The target was a CheY-like chemotaxis protein from Granulicella. Its site spanned a helical face, an acidic patch and a proline-rich loop, and the binder was a helical minibinder of 94 residues. All structures and binding outcomes here were computed, and none was checked by experiment.

Target: MKRVLVIDDEPITADTLGLIFRKRGFDTHVVYNVDAALDYVRESHPQLILCDITMPGRDGLEFMVELTRMNSACPVIVLTGYITNLPPVREQIRKMPQSTHVFLKPCPPEEILREAARMLSVAS

Starting binder: GMSFREILKEIKKNEDDEKAEEIIEEAENSPEGQKFKKWLSEKAKKHELKPEKLIELIKALYREVKNSDDDEKLDAIYFVIQMLAEIIKRLIAQ

Predicted structure:
């Protein structure tokens, strides 16, 4: 069973995505902030991260910077909201060592699951 | 469990019927998410959607979905919850 971490500051959105992934056979942990996410990565080493980021505040991007400092190459699916200024975010993500994919919310969960399966099969 | 018709009825009880139907139609057309997000953003800017009613709808949808064994219903409800959460974030940011 593949370990997946979900990060989203909106708890019901996070919990629902977590439920979808658990029902599809993933060992899924859900957190609502960057600090909790970093703690989980240190302890459990997830194989895929689903990260909602918001700008400004650098919450999701700060998480990815810290992930890089930890030498984690864990693949990351970025889910981003309507207010995110995508070109600067994409440029920063492009420079990072993790394999990444960016979805603009709202995103159908079947697309997220398909990309998750693809990224997990390549990373293993 | 709660069908799309039951979800629509819940929205109609808490919102203007025309607005509720527009939200559902845009959700069903989700391959064009940018257009849907723009439409929702314009509705939020006009203050035609109220955050507290949207929050109660999200809670009702989650209660329905957490006990469901219908994956298509769960997926559809997650898509709707994402949209409502983005609307709420925009309403609060104003």
């Amino acid at each position: 069973m593949k370990r997946v971490l979900v990060i989203d500051d909106e708890p019901i959105t996070a919990d629902t995505l977590g439920l979808i992934f658990r029902k599809r056979g993933f060992d899924t942990h859900v957190v609502y902030n960057v600090d909790a996410a970093l703690d989980y990565v240190r302890e459990s080493h997830p194989q895929l991260i689903l990260c909602d980021i918001t700008m400004p505040g650098r919450d999701g991007l700060e998480f990815m910077v810290e992930l890089t400092r930890m030498n984690s190459a864990c693949p990351v699916i970025v889910l981003t909201g309507y207010i995110t200024n995508l070109p600067p975010v994409r440029e920063q993500i492009r420079k990072m060592p993790q394999s990444t994919h960016v979805f603009l919310k709202p995103c159908p969960p079947e697309e997220i699951l398909r990309e998750a399966a693809r990224m997990l099969s390549v990373a293993s | 469990g709660m069908s799309f018709r039951e979800i629509l009825k819940e929205i109609k009880k808490n919102e203007d019927d025309e607005k509720a139907e527009e939200i559902i139609e845009e959700a069903e057309n989700s391959p064009e998410g940018q257009k849907f997000k723009k439409w929702l953003s314009e509705k939020a800017k006009k203050h035609e959607l109220k955050p507290e009613k949207l929050i109660e709808l999200i809670k009702a949808l989650y209660r329905e979905v957490k006990n469901s064994d219908d994956d298509e219903k769960l997926d559809a409800i997650y898509f709707v919850i994402q949209m409502l959460a983005e609307i709420i974030k925009r309403l609060i940011a104003q």

In the starting model, the binder's fifth helix made most of the contacts. Its L74, Y78 and I81 lay on the target helix running from I12 to R24, its F79 and Q82 met the target's P106–P108 loop, and its K89 faced the target's D9 and D52.

The first design substituted A to K at binder position 20 and D to E at position 71, and was a better predicted binder. Position 20 made no steady contact either way. D71 had only grazed the target's K23 and R24, whereas glutamate lay against R24 and formed a salt bridge. That may have helped, although the pose also shifted. This design became the current lead.

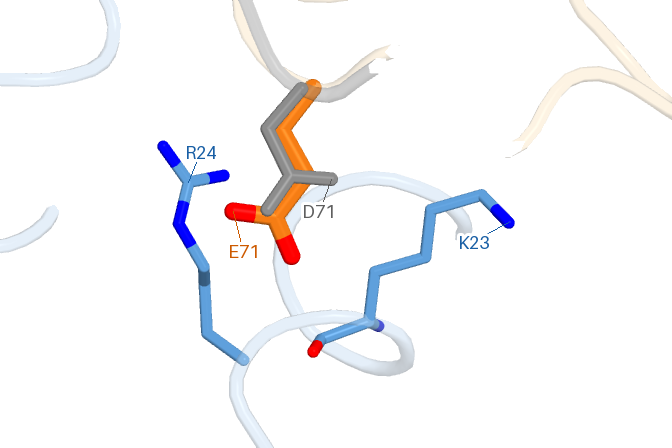
D to E at position 71 near the target's K23 and R24, with the old side chain gray, the new one orange and target residues blue. Dashes in these pictures mark polar contacts in a single prediction; the text follows the consensus of the predictions, so the two can differ.

With N to Y at position 14 and E to N at position 71, predicted binding was about the same. Tyrosine gave up a faint contact with the target's Y82 and T84. Asparagine still rested on the target's R24 without the salt bridge, suggesting that the charge was dispensable. The current lead stayed.

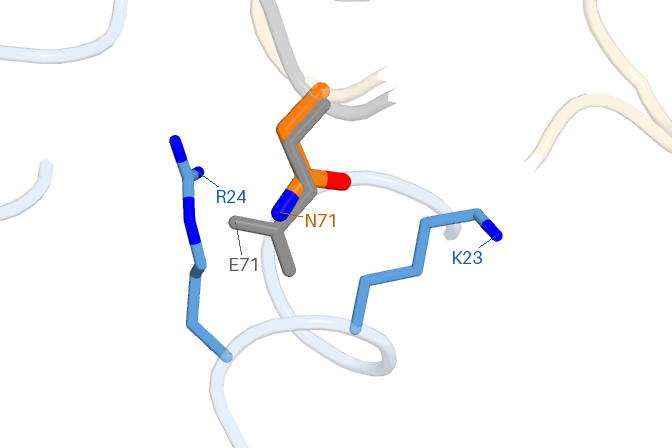
E to N at position 71, beside the target's K23 and R24.

The next design combined K to Y at position 12, E to M at 15, D to Q at 75 and I to L at 81, and was a comparable predicted binder. Glutamine traded a salt bridge with the target's R24 for packing on I20 and hydrogen bonds to E110. The tyrosine, methionine and leucine also added contacts, but the binder's K59, Y62 and S68 lost some, so gains and losses may have canceled. None of these substitutions was kept.

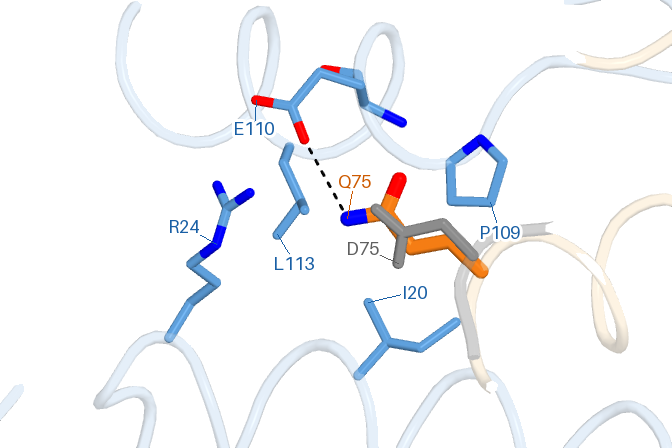
D to Q at position 75, among the target's I20, R24, P109 and E110.

Substituting K to R at position 12, S to D at 41, Y to F at 78 and K to R at 89 made predicted binding far weaker. The contacts did not explain this. Phenylalanine kept the tyrosine's packing on the target's T16, L17, I20 and P109, both arginines gained polar contacts, and position 41 stayed off the interface. The missing hydroxyl or the bulkier arginines could have mattered, but none was tested alone.

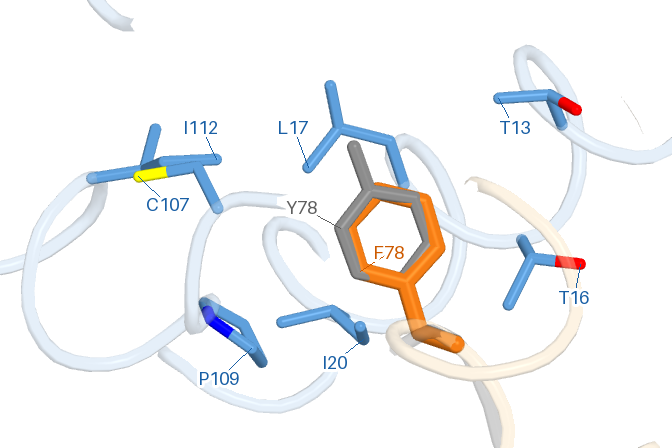
Y to F at position 78, with the target's T16, L17, I20 and P109.

Y to L at position 78 with F to N at 79 gave a far poorer predicted binder. It could not be placed reliably on the target, so its contacts were unknown. The original rings had covered the target's helical face and its P106–P108 loop, and smaller side chains would probably leave that largely nonpolar surface poorly filled.

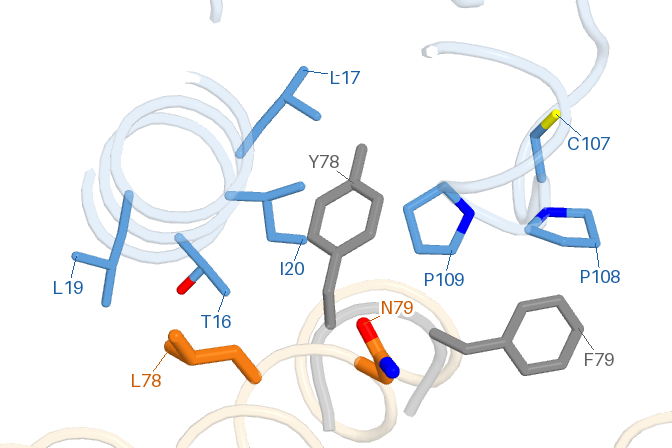
Y to L at position 78 and F to N at 79, laid onto the earlier pose near the target's I20 and P108.

Predicted binding was also far weaker with K to L at position 59 and Y to D at 78. Again no dependable pose emerged. K59 had leaned on the target's I12, but the likelier problem was putting a short, charged side chain where a ring had met the target's L17 and I20.

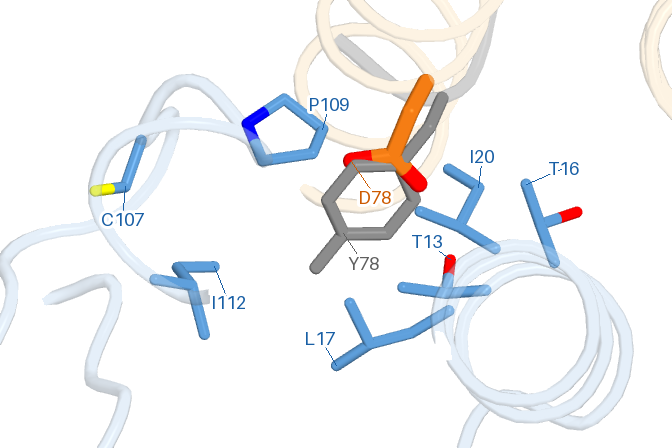
Y to D at position 78, facing the target's T16, L17, I20 and P109.

A design pairing Y to L at position 78 with E to Q at 86 was a much poorer predicted binder. Its placement was likewise uncertain. Glutamine lacked the charge behind E86's salt bridge to the target's K105, but replacement of Y78 was the common thread in these large drops, suggesting that hydrophobicity alone was insufficient there.

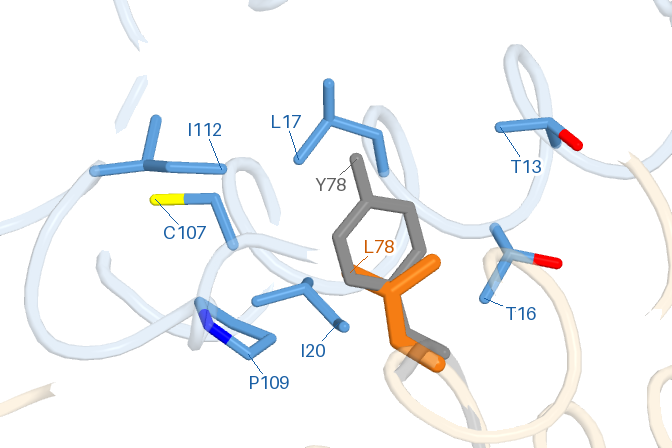
Y to L at position 78, near the target's T16, L17, I20 and P109.

E to H at position 71 and L to I at 74 weakened predicted binding. Histidine replaced the salt bridge to the target's R24 with a hydrogen bond. Isoleucine kept the target's I20 and K23 but lost L19, which the binder's V65 picked up as the pose shifted. Since asparagine had been tolerated at 71, the altered branching at 74 was the more plausible cause.

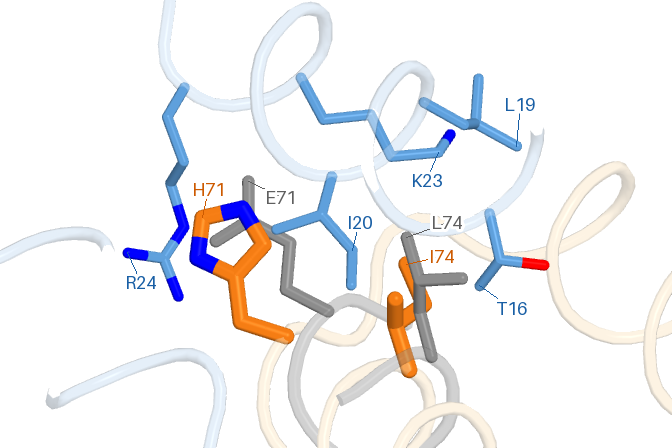
E to H at position 71 and L to I at 74, along the target's L19, I20, K23 and R24.

With I to Y at position 55 and M to I at 83, predicted binding was stronger. I55, in the fourth helix, had made no steady contact, while tyrosine reached the target's I12 and hydrogen-bonded to E10. Position 83 remained on the target's P106, and the binder's I81 lost touch with I12. The added reach at 55 was a likely contributor, and both substitutions entered the current lead.

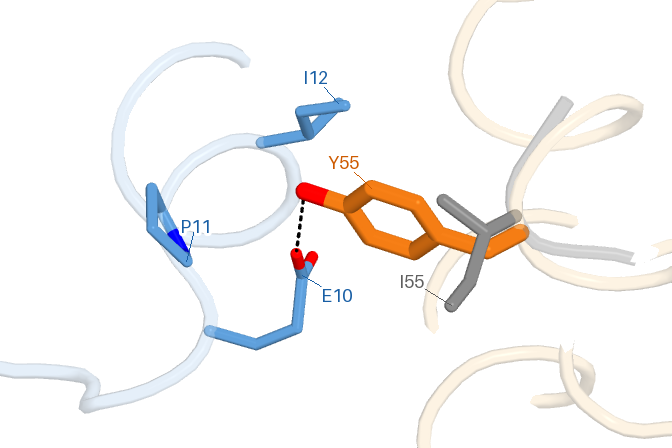
I to Y at position 55, next to the target's E10, P11 and I12.

The following design carried E to A at position 71, F to L at 79, E to G at 86 and K to S at 89; its predicted binding was far weaker. Salt bridges to the target's R24, K105, D9 and D52 disappeared, and leucine held P106 but not C107 or P108. Glycine may also have loosened the helix. The blame could not be apportioned.

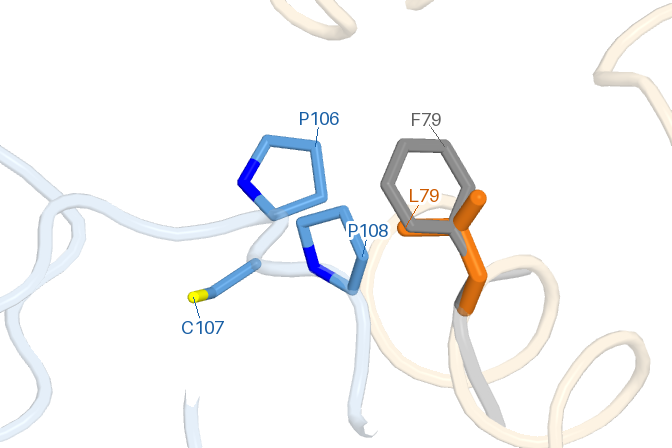
F to L at position 79, over the target's P106, C107 and P108.

L to M at position 74 together with E to A at 86 produced a poorer predicted binder. Methionine preserved leucine's contacts, but alanine left the target's G81 and K105, and the binder's K89 lost its salt bridge to D52. Despite some new packing elsewhere, this pointed toward the charged network around position 86.

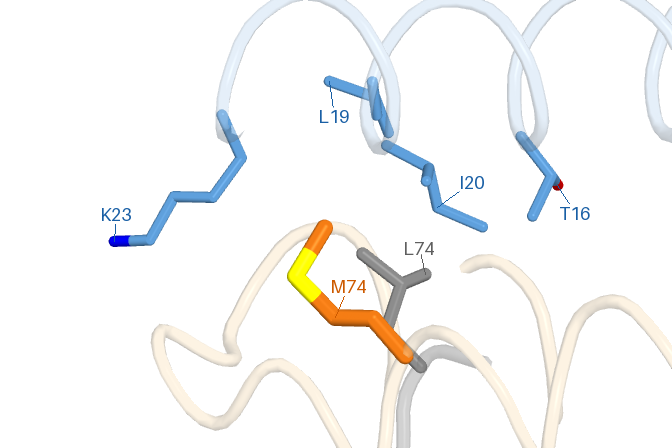
L to M at position 74, against the target's L19, I20 and K23.

Substituting L to V at position 8, N to A at 14, I to M at 58 and R to H at 90 yielded a better predicted binder. Positions 8 and 14 stayed off the interface, and histidine gave up contact with the target's Y82. The longer, flexible methionine kept the target's I12 and added E10, while a shifted pose brought the binder's I81 onto I12 and T16. Fuller packing there may have explained the gain. All four substitutions were carried into the current lead.

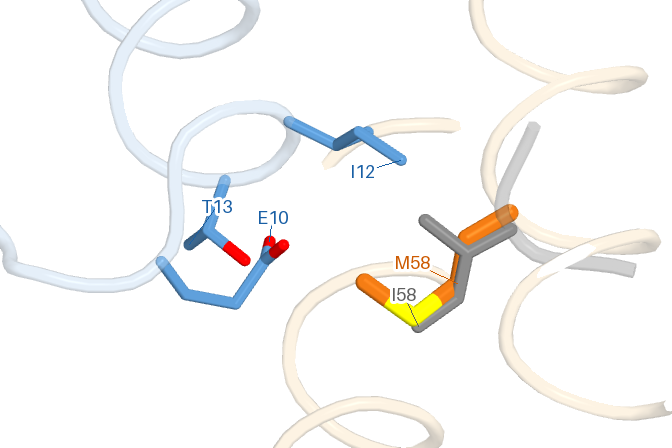
I to M at position 58, beside the target's E10, I12 and T13.

Predicted binding was essentially unchanged by I to L at position 24 and D to L at 75. L24 kept the target's L104 but lost its L86. L75 gave up the salt bridge to the target's R24, yet packed on I20, P109 and E110 and removed a negative charge near E110, apparently an even trade. The current lead was retained.

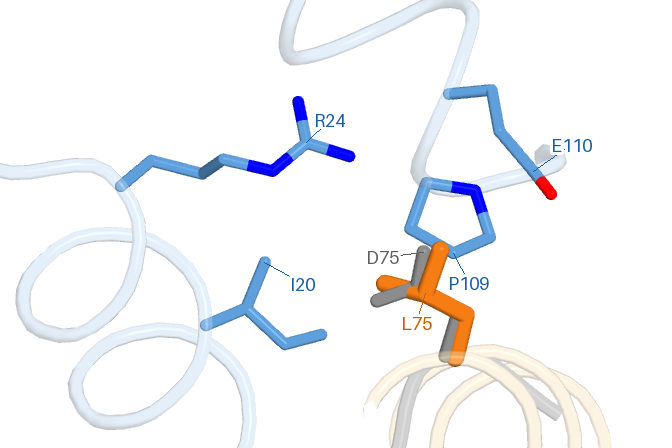
D to L at position 75, with the target's I20, R24, P109 and E110.

For L to Y at position 74 and E to R at 86, predicted binding was weaker. Tyrosine lost the target's L19. Arginine hydrogen-bonded to the backbone of the target's G81 but could not pair with the positive K105. The pose shifted, and salt bridges from the binder's D75 and K89 to R24 and D52, respectively, were lost. Either substitution could have been responsible.

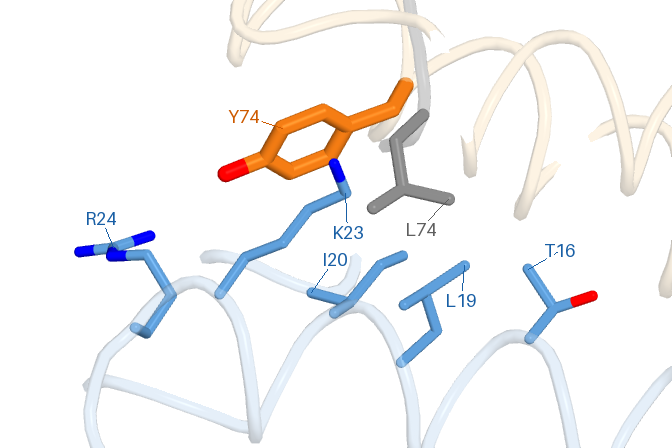
L to Y at position 74, near the target's L19, I20 and K23.

D to P at position 75 with F to N at 79 made a poorer predicted binder. Proline, which tends to distort helices, kept only the target's P109, and asparagine merely brushed the loop that phenylalanine had covered. In the shifted pose, neither position 71 nor 75 held the target's R24.

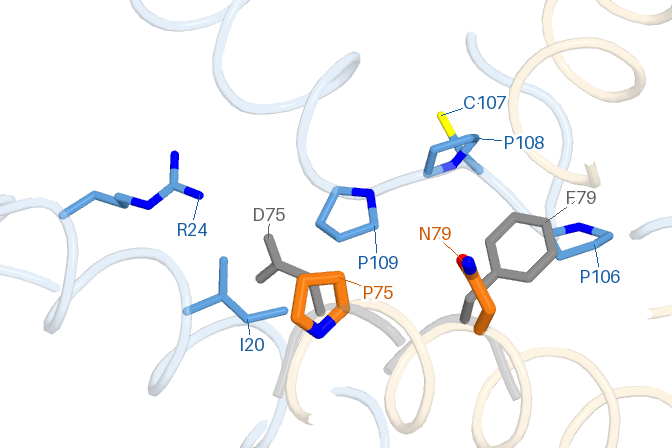
D to P at position 75 and F to N at 79, by the target's R24 and P106–P109.

K to Q at position 12 and D to L at 75 left predicted binding about level. Glutamine gained contact with the target's H101, and leucine again exchanged the R24 salt bridge for packing, reinforcing the impression that position 75 accepted varied chemistry. Neither was adopted.

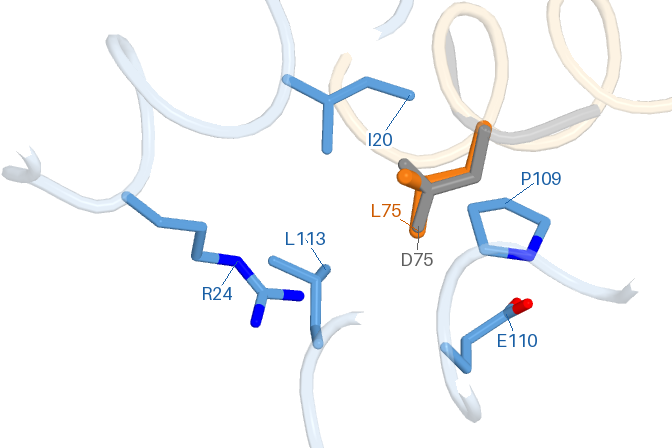
D to L at position 75, among the target's I20, R24, P109, E110 and L113.

With K to Q at position 20 and I to V at 23, predicted binding showed no clear change. Both lay in the second helix, outside the main interface, where glutamine only skimmed the target's H101 and valine made no steady contact. The current lead stood.

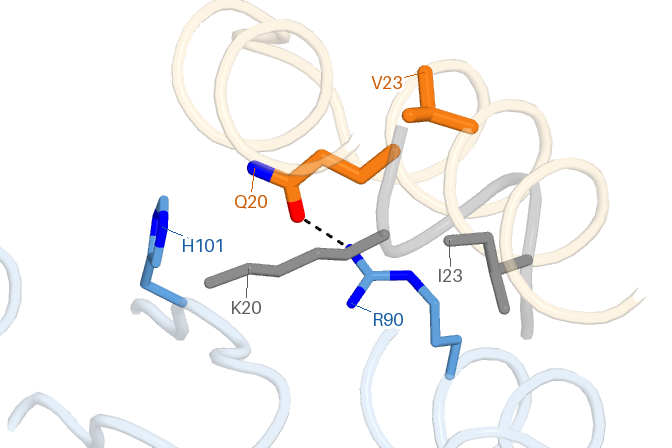
K to Q at position 20 and I to V at 23, with the old binder laid onto the new pose near the target's R90 and H101.

The best design overall was the one that introduced M58, and it carried V8, A14, K20, Y55, M58, E71, I83 and H90 as changes from the start. It was a far better predicted binder than the starting design, with a confidently modeled interface in which Y55 still packed on the target's I12, though without the hydrogen bond to E10.

Final binder: GMSFREIVKEIKKAEDDEKKEEIIEEAENSPEGQKFKKWLSEKAKKHELKPEKLYELMKALYREVKNSDDEEKLDAIYFVIQILAEIIKHLIAQ

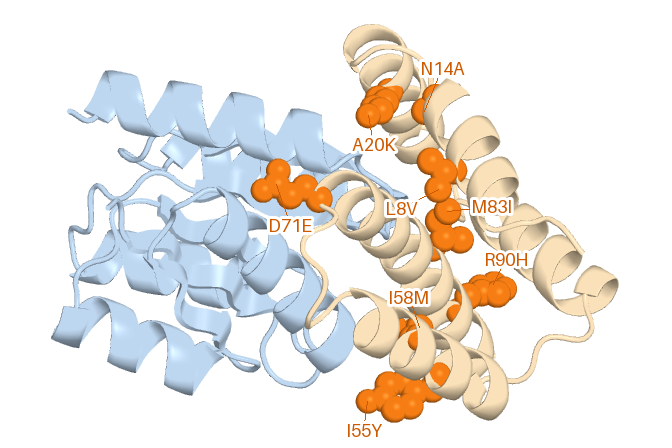
The final complex, with the target pale blue, the binder pale orange and side chains that differ from the start as orange spheres.

For this target, the predictions favored an aromatic center on the binder's fifth helix: Y78 against the target's T16, L17, I20 and P109, and F79 on its proline-rich loop, supported by the binder's Q82 and I83. They favored leucine at binder position 74 on the target's L19 and I20, and large side chains, Y55 and M58, joining the binder's I81 around the target's I12. They also favored complementary charges, with binder E86 facing K105 and binder K89 facing D9 and D52. Positions 71 and 75 were more forgiving, and their salt bridges to the target's R24 appeared individually replaceable.

Because substitutions always came in groups, these preferences remained inferences. The predictions argued against replacing Y78, even with phenylalanine, shrinking F79, reshaping L74, removing or reversing the charge at 86, and putting proline or glycine into the binding helix.